The target is a DUF1971 domain-containing protein from Alphaproteobacteria, or possibly one domain of it. The site is mostly loops, with a short helical stretch and a few strand residues, and it offers both nonpolar and charged side chains. The binder is an antibody Fv.

Target sequence: MSDPDIQVSRAQPYRSTPIFDENSLPVALRERHDTKPGVWGLIRVLEGRLKLTILDPLYEAILEPDRPGVVIPQQPHFVTPIGAMKMQVDFYKEPPSTEP

Starting design: VH: QVQLQESGPGLVKPSETLSLTCSVSGASISDDYWIWIRQPAGKGLEWIGRFGSPDNIKYNPSLRSRVTMSVDTSKNQFSLKLTSVTAADTAVYYCARSEDPDEGSMEADYWGQGTLVTVSS VL: DIQMTQSPATLSASVGDRVSITCRASQSVGSFLAWYQQKPGKAPKLLIYKASTLQSGVPSRFSGSGSGSEFTLTISSLQPDDFAIYYCQQNWDAPYTFGQGTKVEIK

This is the structural model for those sequences.
């Protein structure tokens, strides 16, 4: 039965990292790692620039405040600060929306 | 609730291989990070290593030449092998879990009860 | 390896006292520091992670503070159940090393 008041739920994160800057971003996130099965990551840049490297298939993207990155479950990747920056990762049990 | 149980021989002879298994219930071994930690009698805790995924395993450099960790997903178990043991390897061995999806946080939120392994002839 | 140094080694206090334990890292670990409690014959129990976040089920009398290379665990009103050894652990870079421990004795 379809209820006209039912709205499609937007994906909501169940957990987020602290906000990191180029000095506080831990070593583990700067090296090859992945998320657990069934867990998406939305990498948001709050200030500055951050390079996202996806390892399989190999691809790089420069992330900015208006250009977040998405990692799919178990996708090997790492991030590299480009100068001063601030960032945060949101974790989801379903595909996240990238719209602000 | 998540439960972890270490098993293996309590006595190992010098130069032999210490083998331990951690049986996990209440969670899937593939969902979390899995950790081995040991504690010699009357001493502090030593981190041995952790298993995140087949391509994401880290070992303590002081033990790297002698240590192997592995996972058997069909049995929901993860294992530790430590080769060429000496009396210095006598300790209580704990398996542990990290549920935190933050890839830079490896705190152990659930621990097994621990199993004493004595290296003696 | 990052060395973690705790002080004091032993702390004696009365029920109701406010007690503090410090943990110093040999280099900055950001906020990636955890605190554990271990009672005799038992496994450690996580109290605090990410320096100041209280683990679910841990009494609110426990709190953590600090960042970088110096951290403090505080018990605001010591209870009989708090007699234990306390360990800090850095989670910044592997190997994820522990402090040597602080024994809290109840008078």

Every structure and binding effect described here is computed, not measured in a lab. Numbering runs sequentially along each chain, and binder residues are marked heavy or light.

At the start, the light chain lies against target Ser24 to Val27. Heavy Asp55, Lys58 and Asp100 form salt bridges with target Arg32, Glu31 and Arg15, respectively. Each variant is built on, and compared with, the current lead, which is initially the starting design.

## Variant 1: heavy 33 and light 92

Heavy Tyr33 hydrogen-bonds to the backbone of target Asp34 and rests against Lys36, while light Trp92 covers target Ser24 to Val27. Might heavy p.Tyr33Trp + light p.Trp92Tyr be expected to bind more poorly?

Yes, poorer binding is expected. The variant cannot be placed confidently on the target. Both positions stay aromatic, so a ring alone seems insufficient at one or both.

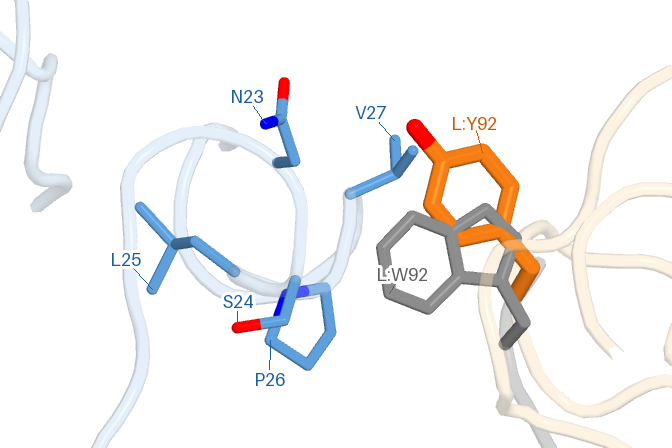
Light p.Trp92Tyr beside target Asn23 to Val27, with the old side chain gray, the new one orange and target residues blue. Here and below, any dashes link polar atoms that lie close in one sampled model; only those that persist from model to model count as bonds in the text.

## Variant 2: heavy 33 and 103

Heavy Glu103 lies against target Leu29 and His33, hydrogen-bonding to the histidine, and heavy Tyr33 holds target Asp34 and Lys36. Would heavy p.Tyr33Trp + heavy p.Glu103Ser hurt how the binder sticks?

Yes, it's predicted to hurt, and no reliable arrangement emerges. The bulky tryptophan is a suspect in both variants so far, but neither tests it alone.

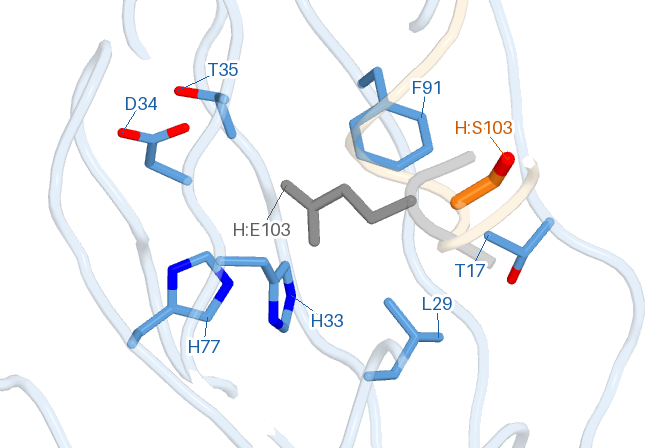
Heavy p.Glu103Ser with target residues including Leu29, His33 and Asp34.

## Variant 3: heavy 31 and 103

Heavy Asp31 only grazes target Lys36 and Pro37, whereas heavy Glu103 bonds to target His33. Is heavy p.Asp31Trp + heavy p.Glu103Gln better, worse or the same as the current lead?

Worse, by prediction. The pair removes two negative charges and adds a large ring, but without a dependable structure the cause stays open.

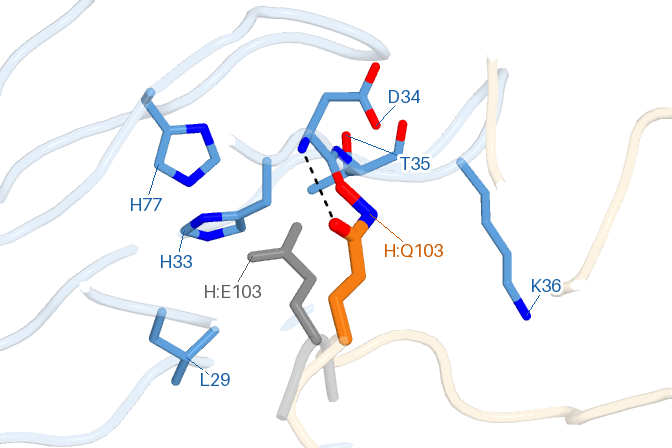
Heavy p.Glu103Gln with target residues including Leu29, His33 and Lys36.

## Variant 4: heavy 31 and light 32

Light Phe32 sits against target Phe20 and Pro26, and heavy Asp31 skims target Lys36 and Pro37. Does heavy p.Asp31Tyr + light p.Phe32Tyr lose affinity?

No, predicted affinity is roughly preserved, and the current lead stays. Heavy Tyr31 settles onto target Lys36 and Pro37, while light Tyr32 keeps target Pro26 but loses Phe20. The gain and loss may cancel, or neither may matter much.

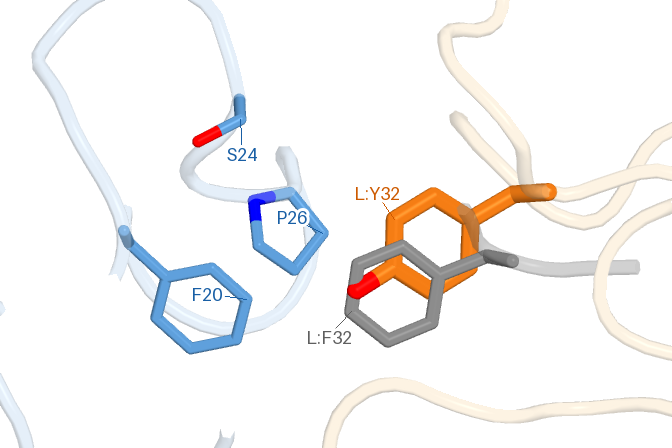
Light p.Phe32Tyr near target Phe20, Ser24 and Pro26.

## Variant 5: heavy 102 and light 92

Heavy Asp102 touches target Thr17, and light Trp92 spans target Ser24 to Val27. Would heavy p.Asp102Tyr + light p.Trp92Asp disrupt binding?

Yes, modelled binding suffers, and the binder's position becomes uncertain. A small, charged aspartate is probably a poor partner for that largely nonpolar stretch, though the new tyrosine could also contribute.

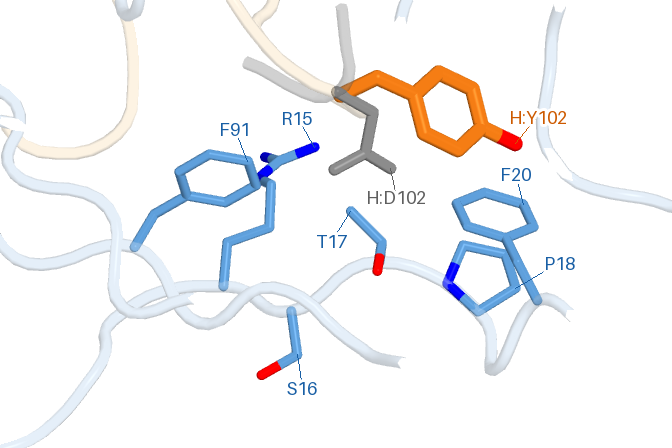
Heavy p.Asp102Tyr with target residues including Arg15, Thr17 and Phe91.

## Variant 6: position 32 on both chains

Heavy Asp32 hardly reaches target Lys36, and light Phe32 leans on target Phe20 and Pro26. Might heavy p.Asp32Glu + light p.Phe32Ala be expected to bind more poorly?

No, it is predicted to bind better, and both changes enter the current lead. Heavy Glu32, one carbon longer, forms a salt bridge with target Lys36, while light Ala32 makes no lasting contact. Backbone-to-backbone hydrogen bonds also appear, joining heavy Pro101 to target Lys36 and light Trp92 to target Val27. Extra reach may help, or losing the ring may let the backbones settle together.

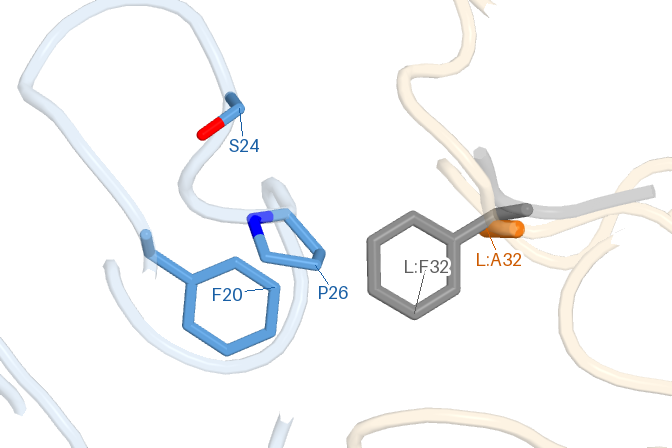
Light p.Phe32Ala near target Phe20, Ser24 and Pro26.

## Variant 7: heavy 32 and 103

Heavy Glu32 now pairs with target Lys36, and heavy Glu103 sits near the like-charged target Asp34. Would heavy p.Glu32Asp + heavy p.Glu103Gly hurt the binder's hold?

No, little effect is predicted, so the current lead keeps both glutamates. Heavy Asp32 and Gly52 each make a backbone-mediated hydrogen bond with target Lys36, and heavy Gly103 just brushes target Ala28. These bonds and reduced repulsion may offset the lost salt bridge.

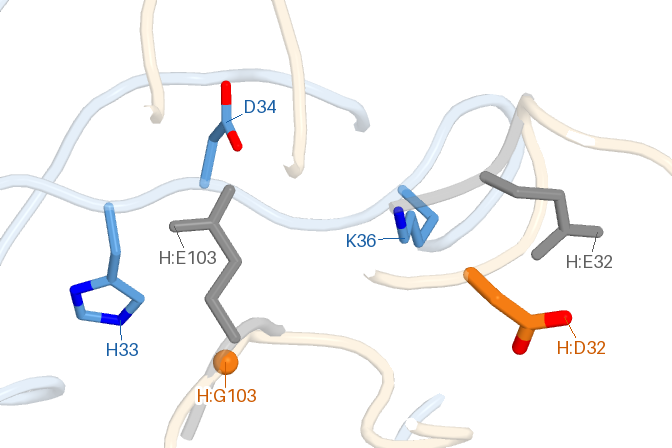
Heavy p.Glu32Asp + heavy p.Glu103Gly with target His33, Asp34 and Lys36.

## Variant 8: heavy 102 and light 31

Heavy Asp102 now rests on target Phe91, while light Ser31 has no consistent partner. Is heavy p.Asp102Phe + light p.Ser31Met better, worse or the same for binding?

Far worse, according to the prediction, with no trustworthy placement. Both variants with a ring at heavy 102 fare poorly, which suggests limited room, although each carries a second change.

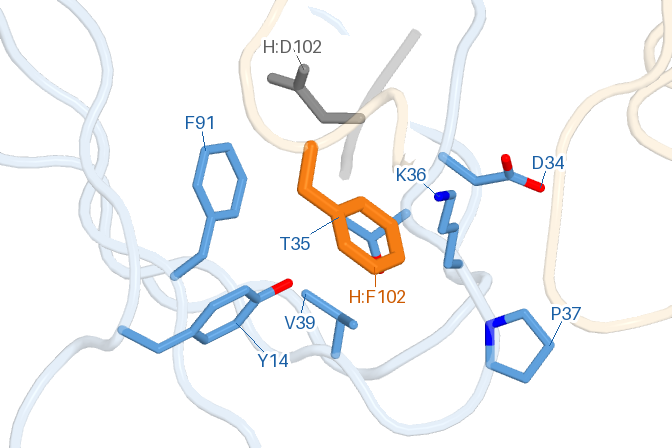
Heavy p.Asp102Phe, with the variant laid onto the earlier design's pose, near target residues including Thr35, Lys36 and Phe91.

## Variant 9: heavy 31 and light 93

Light Asp93 touches target Val27 and lies near the like-charged target Glu31. Heavy Asp31 still grazes target Lys36 and Pro37. Does heavy p.Asp31Tyr + light p.Asp93Tyr lose affinity?

Yes, a large loss is predicted, and the complex has no clear geometry. Heavy Tyr31 is tolerated in variant 4, so suspicion falls on light Tyr93, though the background differs.

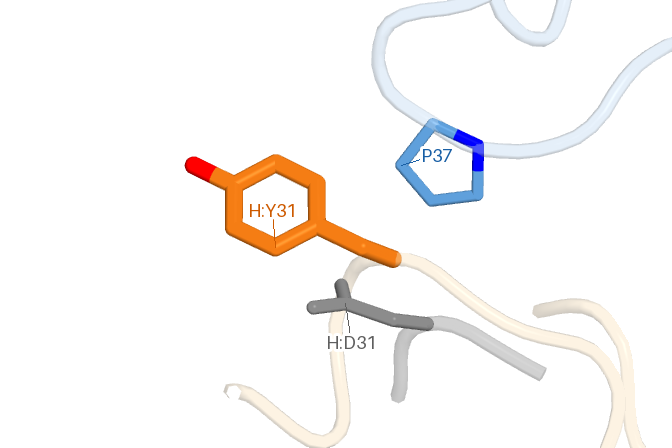
Heavy p.Asp31Tyr beside target Pro37.

## Variant 10: heavy 33 and 104

Heavy Tyr33 now lies along target Lys36 and hydrogen-bonds to its backbone. Heavy Gly104 skims target Pro26, Ala28 and Leu29. Would heavy p.Tyr33Leu + heavy p.Gly104Arg disrupt binding?

Yes, computed binding weakens, and the binder sits differently. Heavy Leu33 has no stable contact, and heavy Arg104 only brushes target Pro26. Leucine's side chain cannot supply the hydrogen bond, and arginine may be too large for glycine's place.

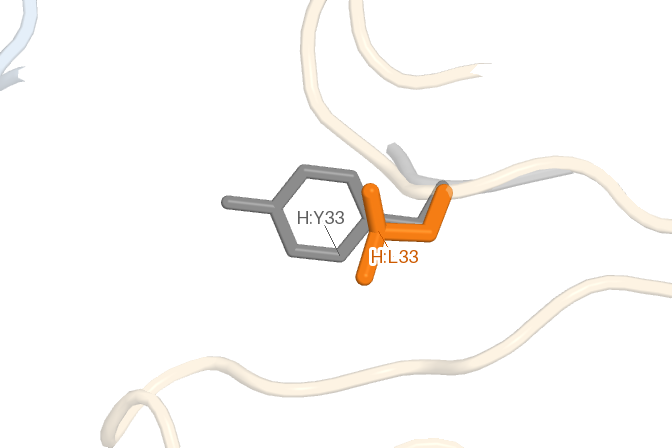
Heavy p.Tyr33Leu, with the old binder laid onto the new pose and no target residue close enough to draw.

## Variant 11: heavy 31 and 104

Heavy Asp31 makes only glancing contact with target Lys36 and Pro37, as does heavy Gly104 with target Pro26, Ala28 and Leu29. Might heavy p.Asp31Asn + heavy p.Gly104Asp bind more poorly?

Yes, poorer binding is expected. Heavy Asn31 behaves like the aspartate, heavy Asp104 presses against target Thr17 and Leu29, and heavy Asp102 gains a hydrogen bond to target His33. These contacts don't explain the loss. Burying a charge or giving up glycine's flexibility might.

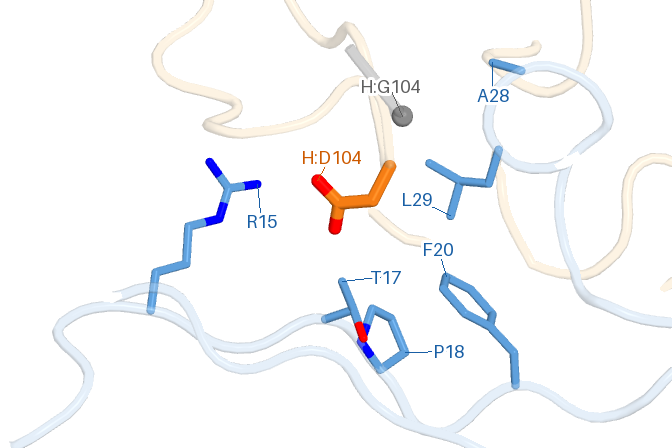
Heavy p.Gly104Asp with target residues including Thr17, Ala28 and Leu29.

## Variant 12: heavy 33 and 56

Heavy Tyr33 hydrogen-bonds to the backbone of target Lys36, and heavy Asn56 bonds to target Asp34. Would heavy p.Tyr33Phe + heavy p.Asn56Asp hurt how the binder sticks?

Yes, it's predicted to hurt. Heavy Phe33 still lies against target Lys36, but heavy Asp56 merely grazes target Arg32, and both hydrogen bonds are gone. Removing the hydroxyl and replacing a donor with an acid could each be costly.

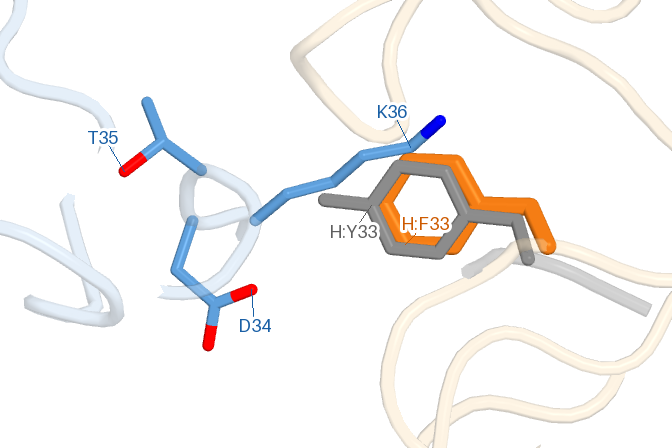
Heavy p.Tyr33Phe beside target Asp34, Thr35 and Lys36.

## Variant 13: heavy 33 and light 92

Heavy Tyr33 holds target Lys36, while light Trp92 covers target Ser24 to Val27 and shares a backbone hydrogen bond with that valine. Is heavy p.Tyr33Arg + light p.Trp92Phe better, worse or the same as the current lead?

Far better in predicted binding, and both changes carry forward. Heavy Arg33 forms a salt bridge with target Asp34, hydrogen-bonds to its backbone and still lies against target Lys36. Light Phe92 keeps the tryptophan's contacts. Elsewhere, heavy Asp102 gains contact with target Leu29, heavy Asn56 loses its bond to target Asp34, and light Asp93 no longer sits close to target Glu31.

Arginine's reach and positive charge plausibly suit this acidic spot, but the smaller light-chain ring may share the credit.

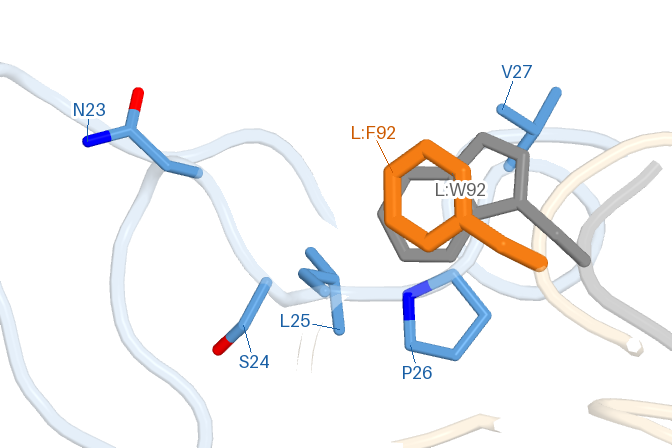
Light p.Trp92Phe beside target Asn23 to Val27.

## Variant 14: heavy 53 and 103

Heavy Ser53 has no regular partner in the current lead. Heavy Glu103 rests on target His33 and bonds to the backbone of target Asp34, despite their like charges. Does heavy p.Ser53Asn + heavy p.Glu103Asp lose affinity?

Yes, predicted affinity falls, and the binder shifts. Heavy Asn53 brushes target Asp34, while heavy Asp103 pairs with target Arg15 and touches Thr17. Heavy Asp102 picks up target Thr35 and Lys36, and light Phe92 reaches target Asn23. However, heavy Arg33 loses its hold on target Asp34 and Lys36, which probably outweighs those gains.

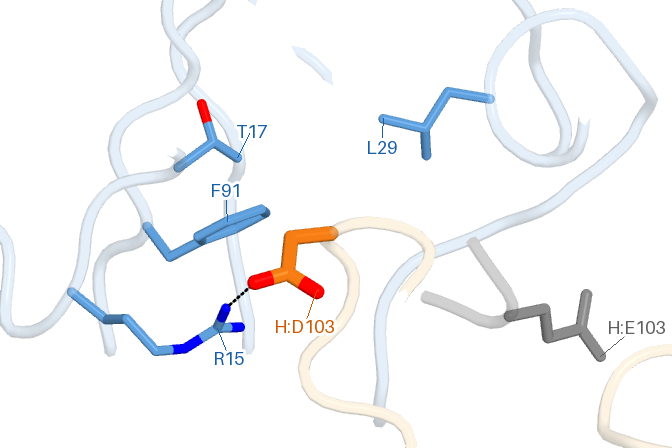
Heavy p.Glu103Asp, with the old binder laid onto the new pose, near target Arg15, Thr17, Leu29 and Phe91.

## Variant 15: heavy 32 and 102

Heavy Glu32 forms a salt bridge with target Lys36, and heavy Asp102 sits against target Leu29 and Phe91. Would heavy p.Glu32Phe + heavy p.Asp102Asn disrupt binding?

Yes, severe disruption is predicted. Heavy Phe32 scarcely reaches target Lys36, heavy Arg33 stops resting against that lysine, and heavy Asn102 keeps only target Phe91. A loosened grip on the lysine is a likely cause, though either lost acid could matter.

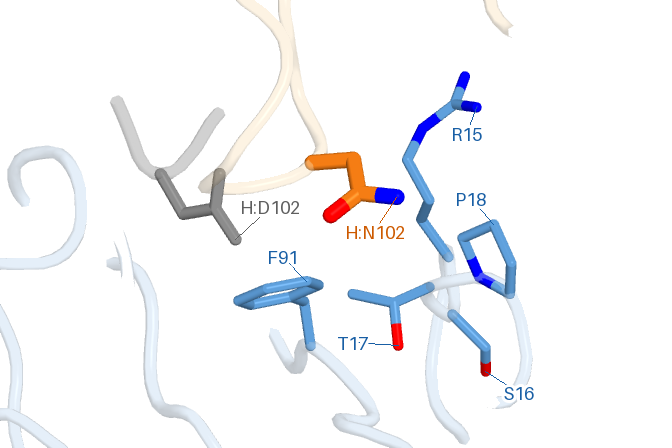
Heavy p.Asp102Asn, with the old binder laid onto the new pose, near target Arg15 to Pro18 and Phe91.

## What the predictions favor

The best design overall is variant 13, which carries heavy p.Asp32Glu + heavy p.Tyr33Arg + light p.Phe32Ala + light p.Trp92Phe. It is predicted to bind far better than the start, with a confidently modelled interface.

Final design: VH: QVQLQESGPGLVKPSETLSLTCSVSGASISDERWIWIRQPAGKGLEWIGRFGSPDNIKYNPSLRSRVTMSVDTSKNQFSLKLTSVTAADTAVYYCARSEDPDEGSMEADYWGQGTLVTVSS VL: DIQMTQSPATLSASVGDRVSITCRASQSVGSALAWYQQKPGKAPKLLIYKASTLQSGVPSRFSGSGSGSEFTLTISSLQPDDFAIYYCQQNFDAPYTFGQGTKVEIK

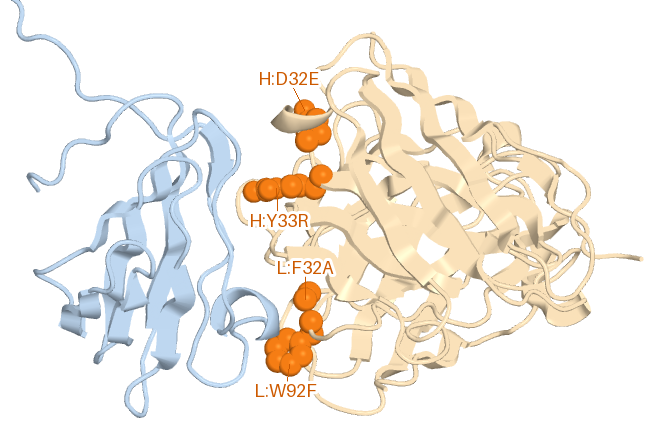
The whole final complex, with the target pale blue, the binder pale orange and the side chains that differ from the start as orange spheres.

Because the changes come in pairs, preferences at single positions are inferences. The predictions favor complementary charges around target Asp34 and Lys36: arginine at heavy 33 and an acid at heavy 32. Heavy Asp55 and Lys58 add salt bridges to target Arg32 and Glu31, and heavy Pro101 pairs backbones with target Lys36. On the light chain, they favor a nonpolar ring at 92 over target Ser24 to Val27, with phenylalanine in the best design. Aspartate stays at light 93, and alanine is enough at light 32.

They also favor keeping heavy Asp102 and Gly104, whereas heavy 103 tolerates glycine in one pairing. They argue against rings at heavy 32, heavy 102 or light 93, charges at light 92 or heavy 104, and tryptophan, leucine or phenylalanine at heavy 33. New contacts are not expected to pay if they cost the hold on target Asp34 and Lys36.